User: The target is an XRE family transcriptional regulator from Eubacteriales.

Target sequence: MDVKKSEIAEEISRLCEERNITSYELAKRSGLQESSVRNMFQKGTTPTYRTLLKMCEGLGLTIPQFFDRSSFLEKLPTEEKELMSIYLKLDQKDRGHLVAYARKLIAQNEKETTL

Starting minibinder: SEEELRDAAARLLVEVLIIELKSVKRRLKAQGVEDLDGLDVDEEEIEEMARQEPQAAVAYLRDVISQGRSLQ

Structure prediction before any mutation:
């Protein structure tokens, strides 16, 4: 079936369209090859963090501004939003217990995946 | 502050999402998928992003994971 395109790449494309910035101009501002920017838009792949940082600087945005602008956090799956909400509602002691338990589970998972 | 608490929760979620991404990549490799360019995340870069902007790191990883799952 169709491969899902990166929402990050789509938002960068949308910002360029809003500002009448070509892929050439974005690449120039970002220190990237034009073909790399064009390929990202065509394939819809997520840029590396360093590439994203450079493109945001070229667009006059910080990383937090970029993600807040497009409501990326609002699109998270329900259970991830619930985890964040639960953490905020706990007192300091219970937050410590939650983090300790989660790290214990993480360590178990890494042992299972390192064969 | 509430923002600091949200950052702490996001950092925990980043750790979980890194494990999920590794699982997705392992399954894709077992299926013979060769082009994993969109899933090639530098762990040092993600750790830096999570330290500085943890909520953004969550959104970033979720985007990468979503692409990886669409390839399965």
């Amino acid at each position: 079936m169709d491969v899902k395109k990166s929402e990050i790449a789509e938002e960068i494309s949308r910002l360029c369209e809003e500002r009448n910035i070509t892929s050439y101009e974005l690449a120039k501002r970002s220190g990237l090859q034009e073909s790399s920017v064009r390929n990202m838009f065509q394939k819809g792949t997520t840029p590396t963090y360093r590439t994203l940082l450079k493109m945001c600087e070229g667009l006059g945005l910080t990383i937090p501004q970029f993600f807040d602008r497009s409501s990326f956090l609002e699109k998270l799956p329900t259970e991830e939003k619930e985890l964040m909400s639960i953490y905020l509602k706990l007192d300091q002691k219970d937050r410590g217990h939650l983090v300790a338990y989660a790290r214990k589970l993480i360590a178990q998972n890494e042992k299972e995946t390192t064969l | 502050s509430e923002e600091e608490l949200r950052d702490a929760a996001a950092r925990l979620l980043v750790e979980v999402l890194i494990i999920e991404l590794k699982s997705v990549k392992r399954r894709l490799k077992a299926q013979g998928v060769e082009d994993l360019d969109g899933l090639d995340v530098d762990e040092e870069e993600i750790e830096e992003m999570a330290r500085q902007e943890p909520q953004a790191a969550v959104a970033y990883l979720r985007d990468v994971i979503s692409q990886g799952r669409s390839l399965q």

Advisor: All structures, and all verdicts on whether binding rises, falls or holds, are computed rather than measured.

User: How does the binder fare with A8->Q + L13->F + E45->M?

Advisor: Originally, A8 rests on target Y87, L13 on target E80 and M84, and E45 on target Y49. Predicted affinity falls sharply. The mutant has no reliable modelled placement; crowding by phenylalanine is possible, but no edit can be singled out.

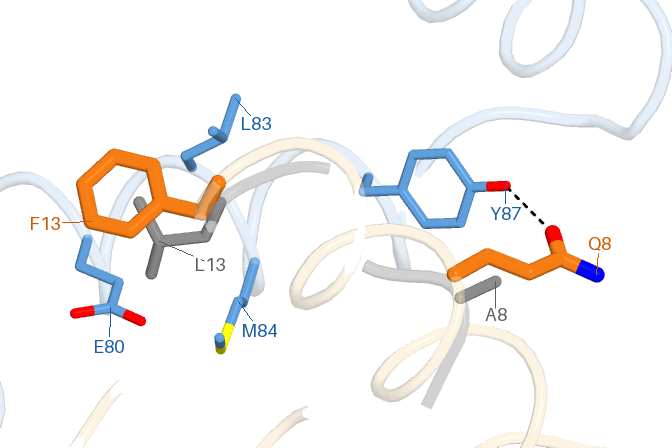
L13->F and A8->Q beside target E80, M84 and Y87, with old side chains gray, new ones orange and target residues blue. Throughout, dashed lines are the polar contacts of just the one model drawn; the text goes by what most predictions agree on, which may be fewer bonds.

User: What about L13->Y + E15->F + Q52->A?

Advisor: L13 touches target E80 and M84, E15 forms a salt bridge with target R103 and touches I106, and Q52 grazes target Y49. This is a far poorer predicted binder. Its contacts are uncertain, though the bulky rings may not fit along the binder's first helix.

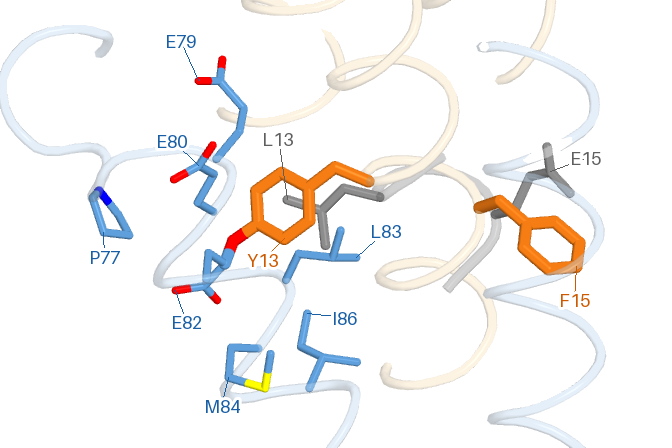
L13->Y and E15->F, shown with target E80, L83 and M84.

User: And V58->N alone?

Advisor: V58, in the binder's third helix, lies against target L76. The mutant ranks far lower, with no convincing bound arrangement. A polar amide probably makes a poor partner for leucine, giving up water without gaining hydrogen bonds.

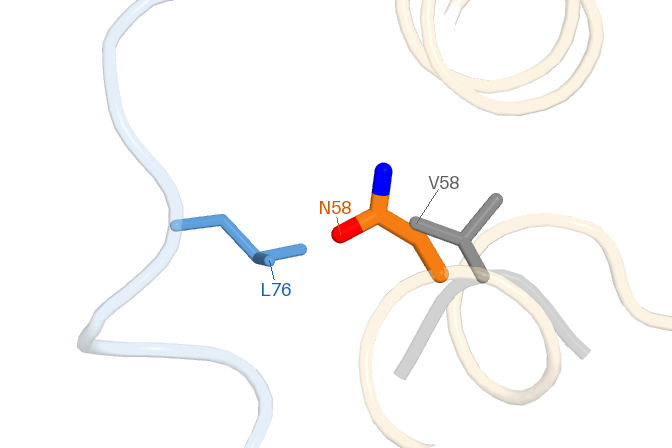
V58->N next to target L76.

User: What does E2->R + L5->E + V64->I do?

Advisor: E2 skims target L88, L5 meets target L88 and R95, and V64 meets target T46. Predicted affinity is about level, so the starting design stays. R2 has no lasting contact, E5 only brushes target L88, and I64 keeps target T46. Binder L12 gains target Y87 and V99, perhaps offsetting the lost packing.

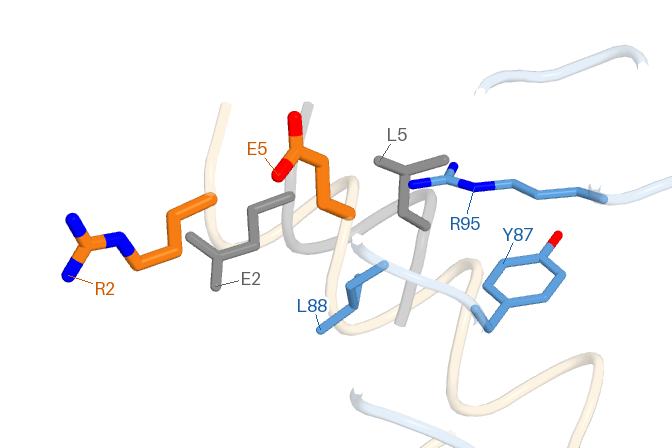
L5->E and E2->R near target Y87, L88 and R95.

User: How about Q55->A + Y60->L + R62->K?

Advisor: Q55 touches target L73. Y60 sits among target I8, T46 and T48 and hydrogen-bonds to the P47 backbone. R62 lies along target L76 and P77 and pairs with E80. Predicted affinity falls steeply, and the complex is uncertain. Leucine cannot make tyrosine's side-chain hydrogen bond, a plausible cost, although the other edits may contribute.

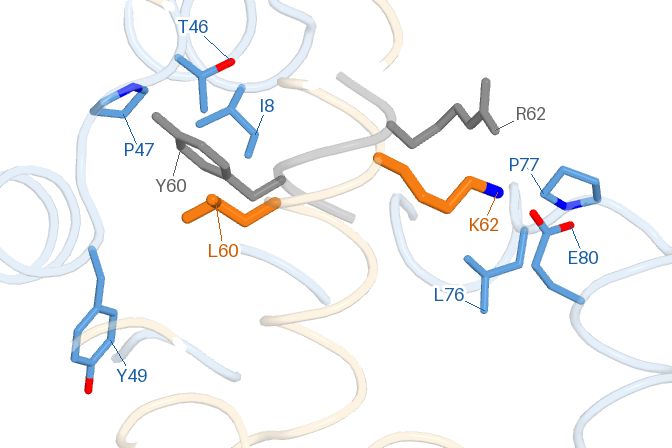
Y60->L and R62->K with target I8, T46, P47, L76 and E80.

User: What happens with E15->Y + E53->L?

Advisor: E15 contacts target R103 and I106, while E53, in a binder loop, touches target I63 and P64. The result is a much poorer predicted binder. With no dependable placement, the contacts cannot say whether added bulk or lost charge matters.

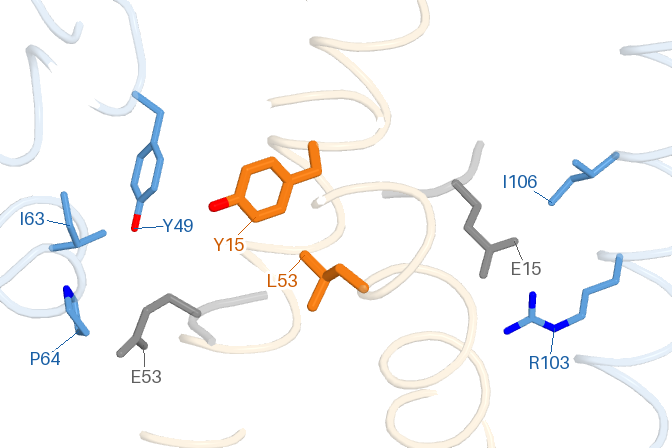
E15->Y and E53->L, overlaid on the earlier pose, near target I63, P64, R103 and I106.

User: And R6->E + L17->M?

Advisor: In the first helix, R6 leans on target L88 and L17 just reaches target E80. The mutant ranks lower. Both replacements keep those contacts, which leaves the drop unexplained.

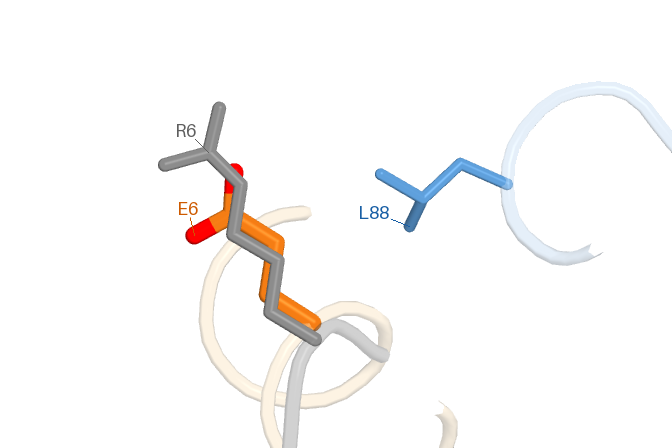
R6->E beside target L88.

User: What does A10->M change?

Advisor: A10, also in the first helix, makes only glancing contact with target M84. Predicted affinity falls. Methionine does settle against M84, but binder R6 loses target L88 and binder A8 loses target Y87, as neighbours take over those partners. The larger side chain may shift how the helix sits.

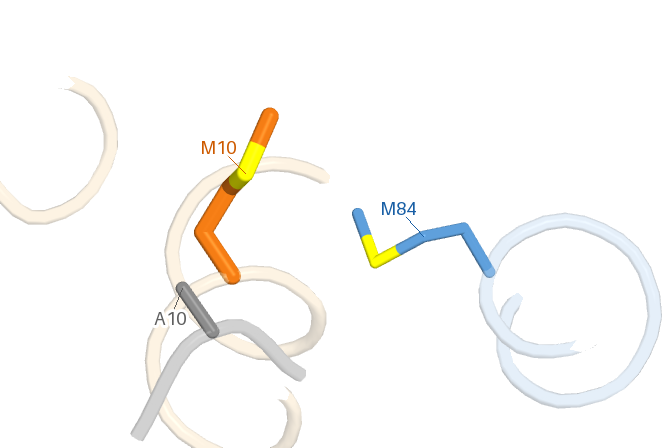
A10->M beside target M84.

User: How does A9->D + R62->Y compare?

Advisor: A9 nestles against target M84 and Y87; R62 contacts target L76, P77 and E80. This mutant ranks far below the best design so far and cannot be placed reliably. Burying a charge at position 9 could be costly, but the tyrosine's effect is not separated from it.

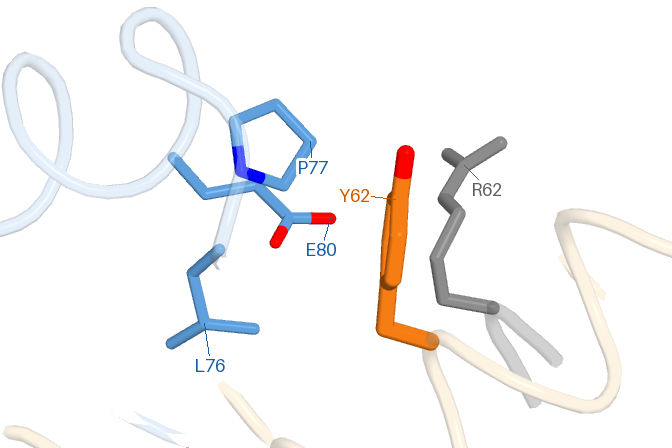
R62->Y near target L76, P77 and E80.

User: And A9->V + R26->L?

Advisor: A9 sits on target M84 and Y87, and R26 hardly reaches target T113. It is a poorer predicted binder. Both new residues keep the same partners, while binder E53 loses target I63. Branched valine may fit less comfortably than alanine, though the contacts give no clear cause.

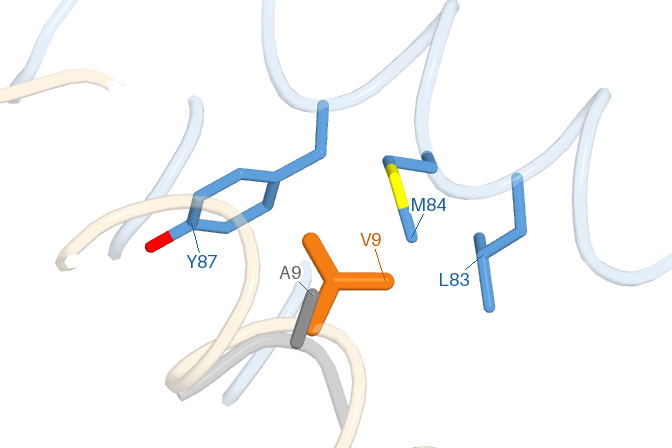
A9->V with target L83, M84 and Y87.

User: What about E45->D + A56->S + Q67->E?

Advisor: E45 touches target Y49, A56 touches target F67, and Q67 meets target S6 and hydrogen-bonds to T46. Predicted affinity falls, even though D45 forms a salt bridge with target R50 and E67 hydrogen-bonds to target T46. S56 stays on target F67, where a hydroxyl may be unwelcome. Binder L13 also loses target M84, and binder S70 its bond to the target K4 backbone.

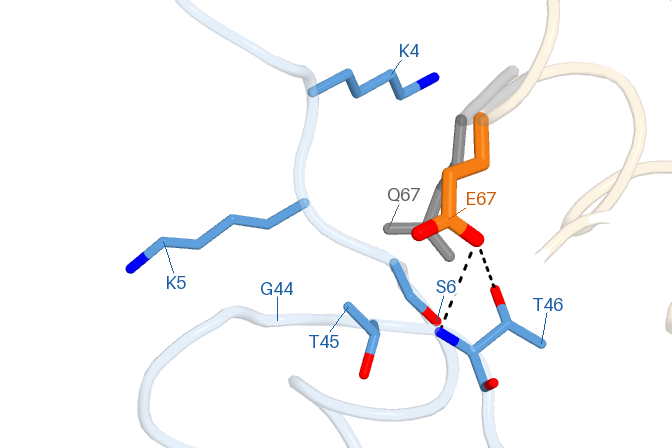
Q67->E near target K4, S6 and T46.

User: What comes of R6->S + L17->I + Q67->H?

Advisor: R6 rests on target L88, L17 brushes target E80, and Q67 engages target S6 and T46. The mutant ranks much lower, so the starting design remains the best design so far. No trustworthy complex emerges to show why.

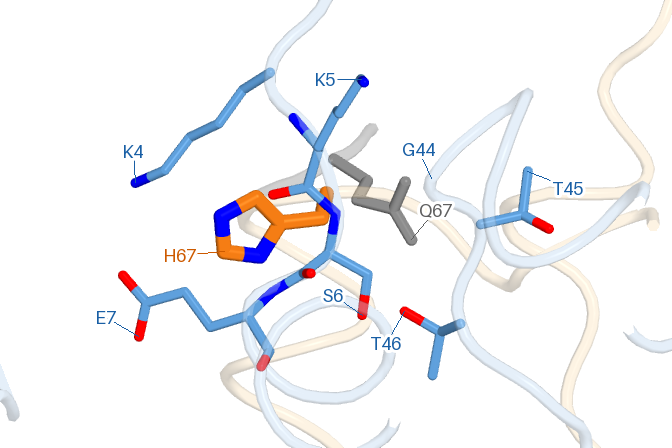
Q67->H, superimposed on the earlier pose, near target K5, S6 and T46.

User: How about M49->F + Q55->L?

Advisor: M49, in the second helix, lies against target Y49 and F67, and Q55 against target L73. Predicted affinity rises, making this the best design so far. F49 keeps its partners and adds target I63, L55 stays on target L73, and binder E45 gains target R50. Both replacements probably suit this hydrophobic surface, though their shares are unknown.

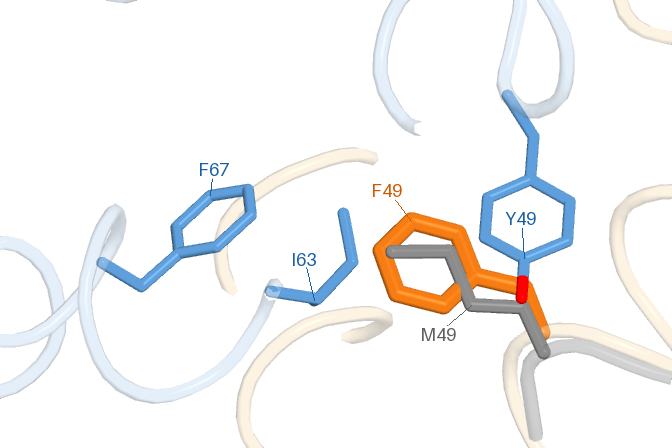
M49->F among target Y49, I63 and F67.

User: With those edits kept, what does A8->E do?

Advisor: A8 touches target Y87. The mutant is a better predicted binder, and the edit is carried forward. E8 still lies against the tyrosine and now hydrogen-bonds to it, a likely source of the gain. Binder E2, V16 and I19 also pick up target L88, I106 and E110 respectively, while binder E45 loses a salt bridge to target R50.

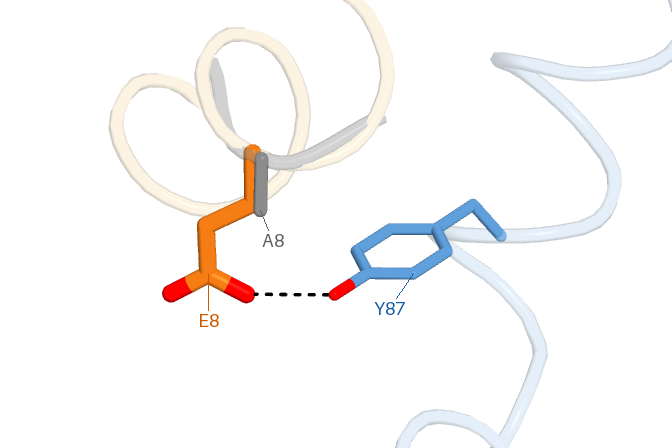
A8->E beside target Y87.

User: And E2->R on its own?

Advisor: E2, near the binder's N-terminus, now rests on target L88. The ranking hardly moves, and the edit is not kept. Arginine only grazes that leucine, suggesting that neither this contact nor the charge here matters much.

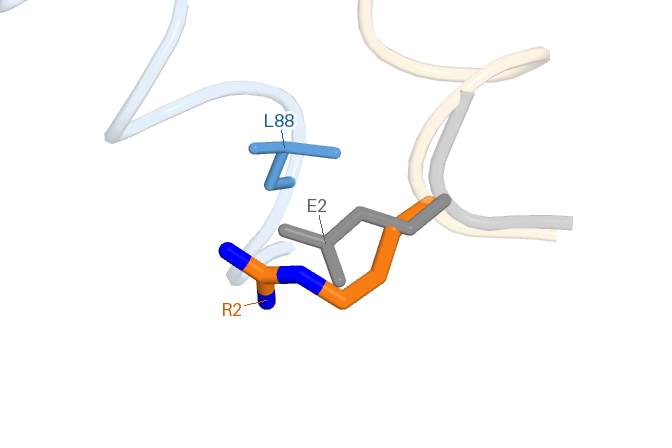
E2->R near target L88.

User: What happens with E53->I?

Advisor: Loop residue E53 lies against target I63 and P64. Predicted affinity falls. Isoleucine touches the same residues, so the contacts offer no explanation. Leucine here was also part of a lower-ranking mutant, and the loop may prefer a polar side chain.

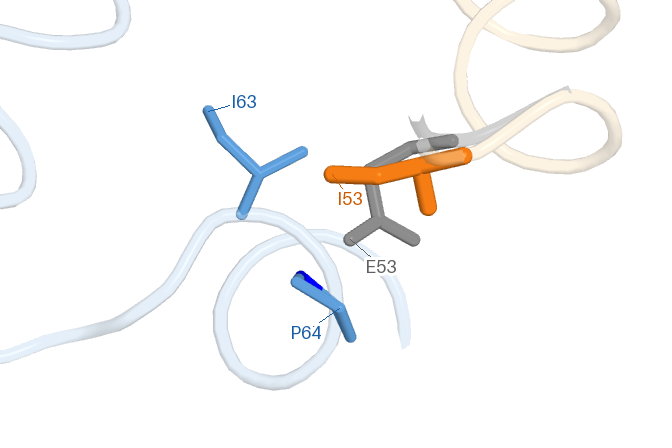
E53->I beside target I63 and P64.

User: How does L5->E + Q67->R fare?

Advisor: L5 contacts target Y87, L88 and R95; Q67 touches target K5 and S6 and hydrogen-bonds to T46. This is a comparable predicted binder, and neither edit is retained. E5 trades its packing for a salt bridge with target R95. R67 hydrogen-bonds to the target backbone at K4 and G44 and lies along K5, S6 and T45. The gains and losses may cancel.

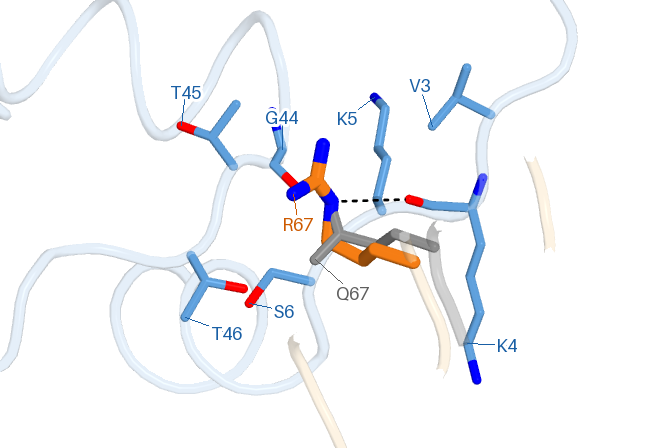
Q67->R with target K4, K5, S6, G44 and T45.

User: And A56->P?

Advisor: A56, early in the third helix, touches target F67. Predicted affinity is essentially unchanged, so alanine stays. Proline keeps that contact and adds target I63. It is probably tolerated because a helix's first turn does not need the backbone NH that proline lacks.

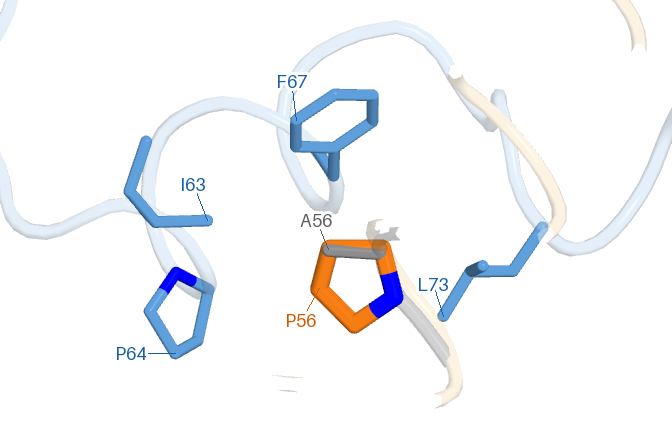
A56->P near target I63 and F67.

User: What about E15->L + R62->Q + Q67->I?

Advisor: E15 forms a salt bridge with target R103, and R62 with target E80 while touching L76 and P77. Q67 meets target K5 and S6 and hydrogen-bonds to T46. The mutant ranks higher and becomes the best design so far.

Those polar bonds disappear, but L15 rests on target I106, Q62 keeps target L76 and P77, and I67 keeps target K5 and S6. Packing along the first helix shifts, with binder L12 gaining target L98 and binder I18 gaining target L115. Better nonpolar fit may outweigh the lost bonds, though no single edit can take the credit.

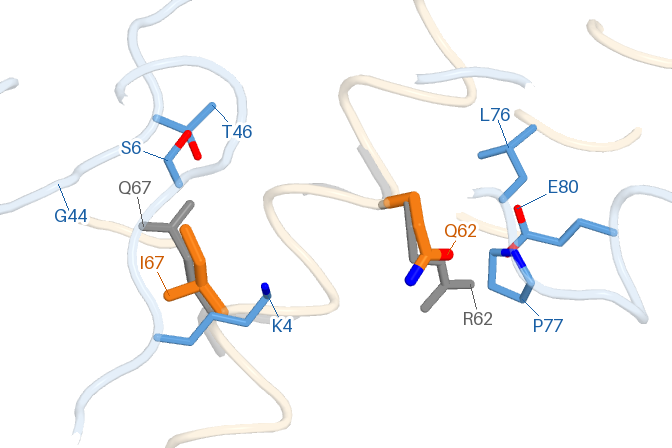
Q67->I and R62->Q with target S6, T46, L76, P77 and E80.

User: Which design is best overall?

Advisor: The one carrying A8->E + E15->L + M49->F + Q55->L + R62->Q + Q67->I. It is a far better predicted binder than the starting design, with a confidently modelled interface.

Final sequence: SEEELRDEAARLLVLVLIIELKSVKRRLKAQGVEDLDGLDVDEEEIEEFARQEPLAAVAYLQDVISIGRSLQ

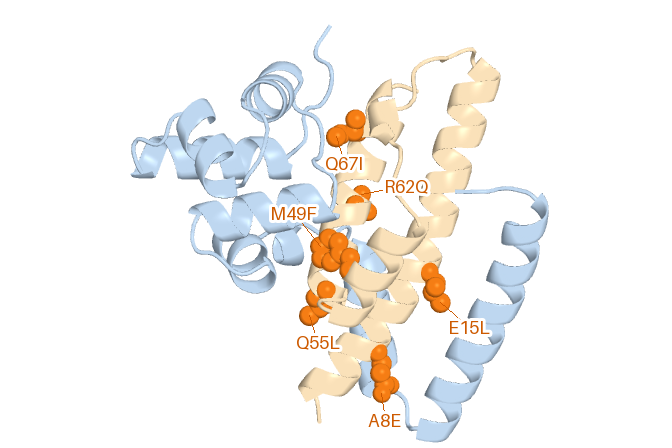
The final complex, with the target pale blue, the binder pale orange and side chains that differ from the start as orange spheres.

User: What does this target want from a binder?

Advisor: The predictions favor well-fitted hydrophobic packing, supported by selected hydrogen bonds. On the binder's first helix, that means glutamate at 8 for target Y87, small alanines at 9 and 10 near target M84, and aliphatic side chains at 12, 13, 15 and 19 for target M84, L98 and I106.

Further along, they favor phenylalanine at binder 49 for target Y49, I63 and F67, together with leucine at 55 for target L73, and valine at 58 for target L76. Glutamine at 62 and isoleucine at 67 are supported only jointly with leucine at 15. Binder Y60 hydrogen-bonds to the target P47 backbone, and binder D63 to target S6, E7 and T46; both look worth keeping, although neither is tested alone.

The clearest things to avoid in the binder are asparagine at 58, methionine at 10 and isoleucine at 53, each of which lowers predicted affinity by itself. Aromatic rings at 13, 15 or 62 and larger residues at 9 are suspect, but only from combined edits. Extra contacts or salt bridges do not by themselves make a better predicted binder.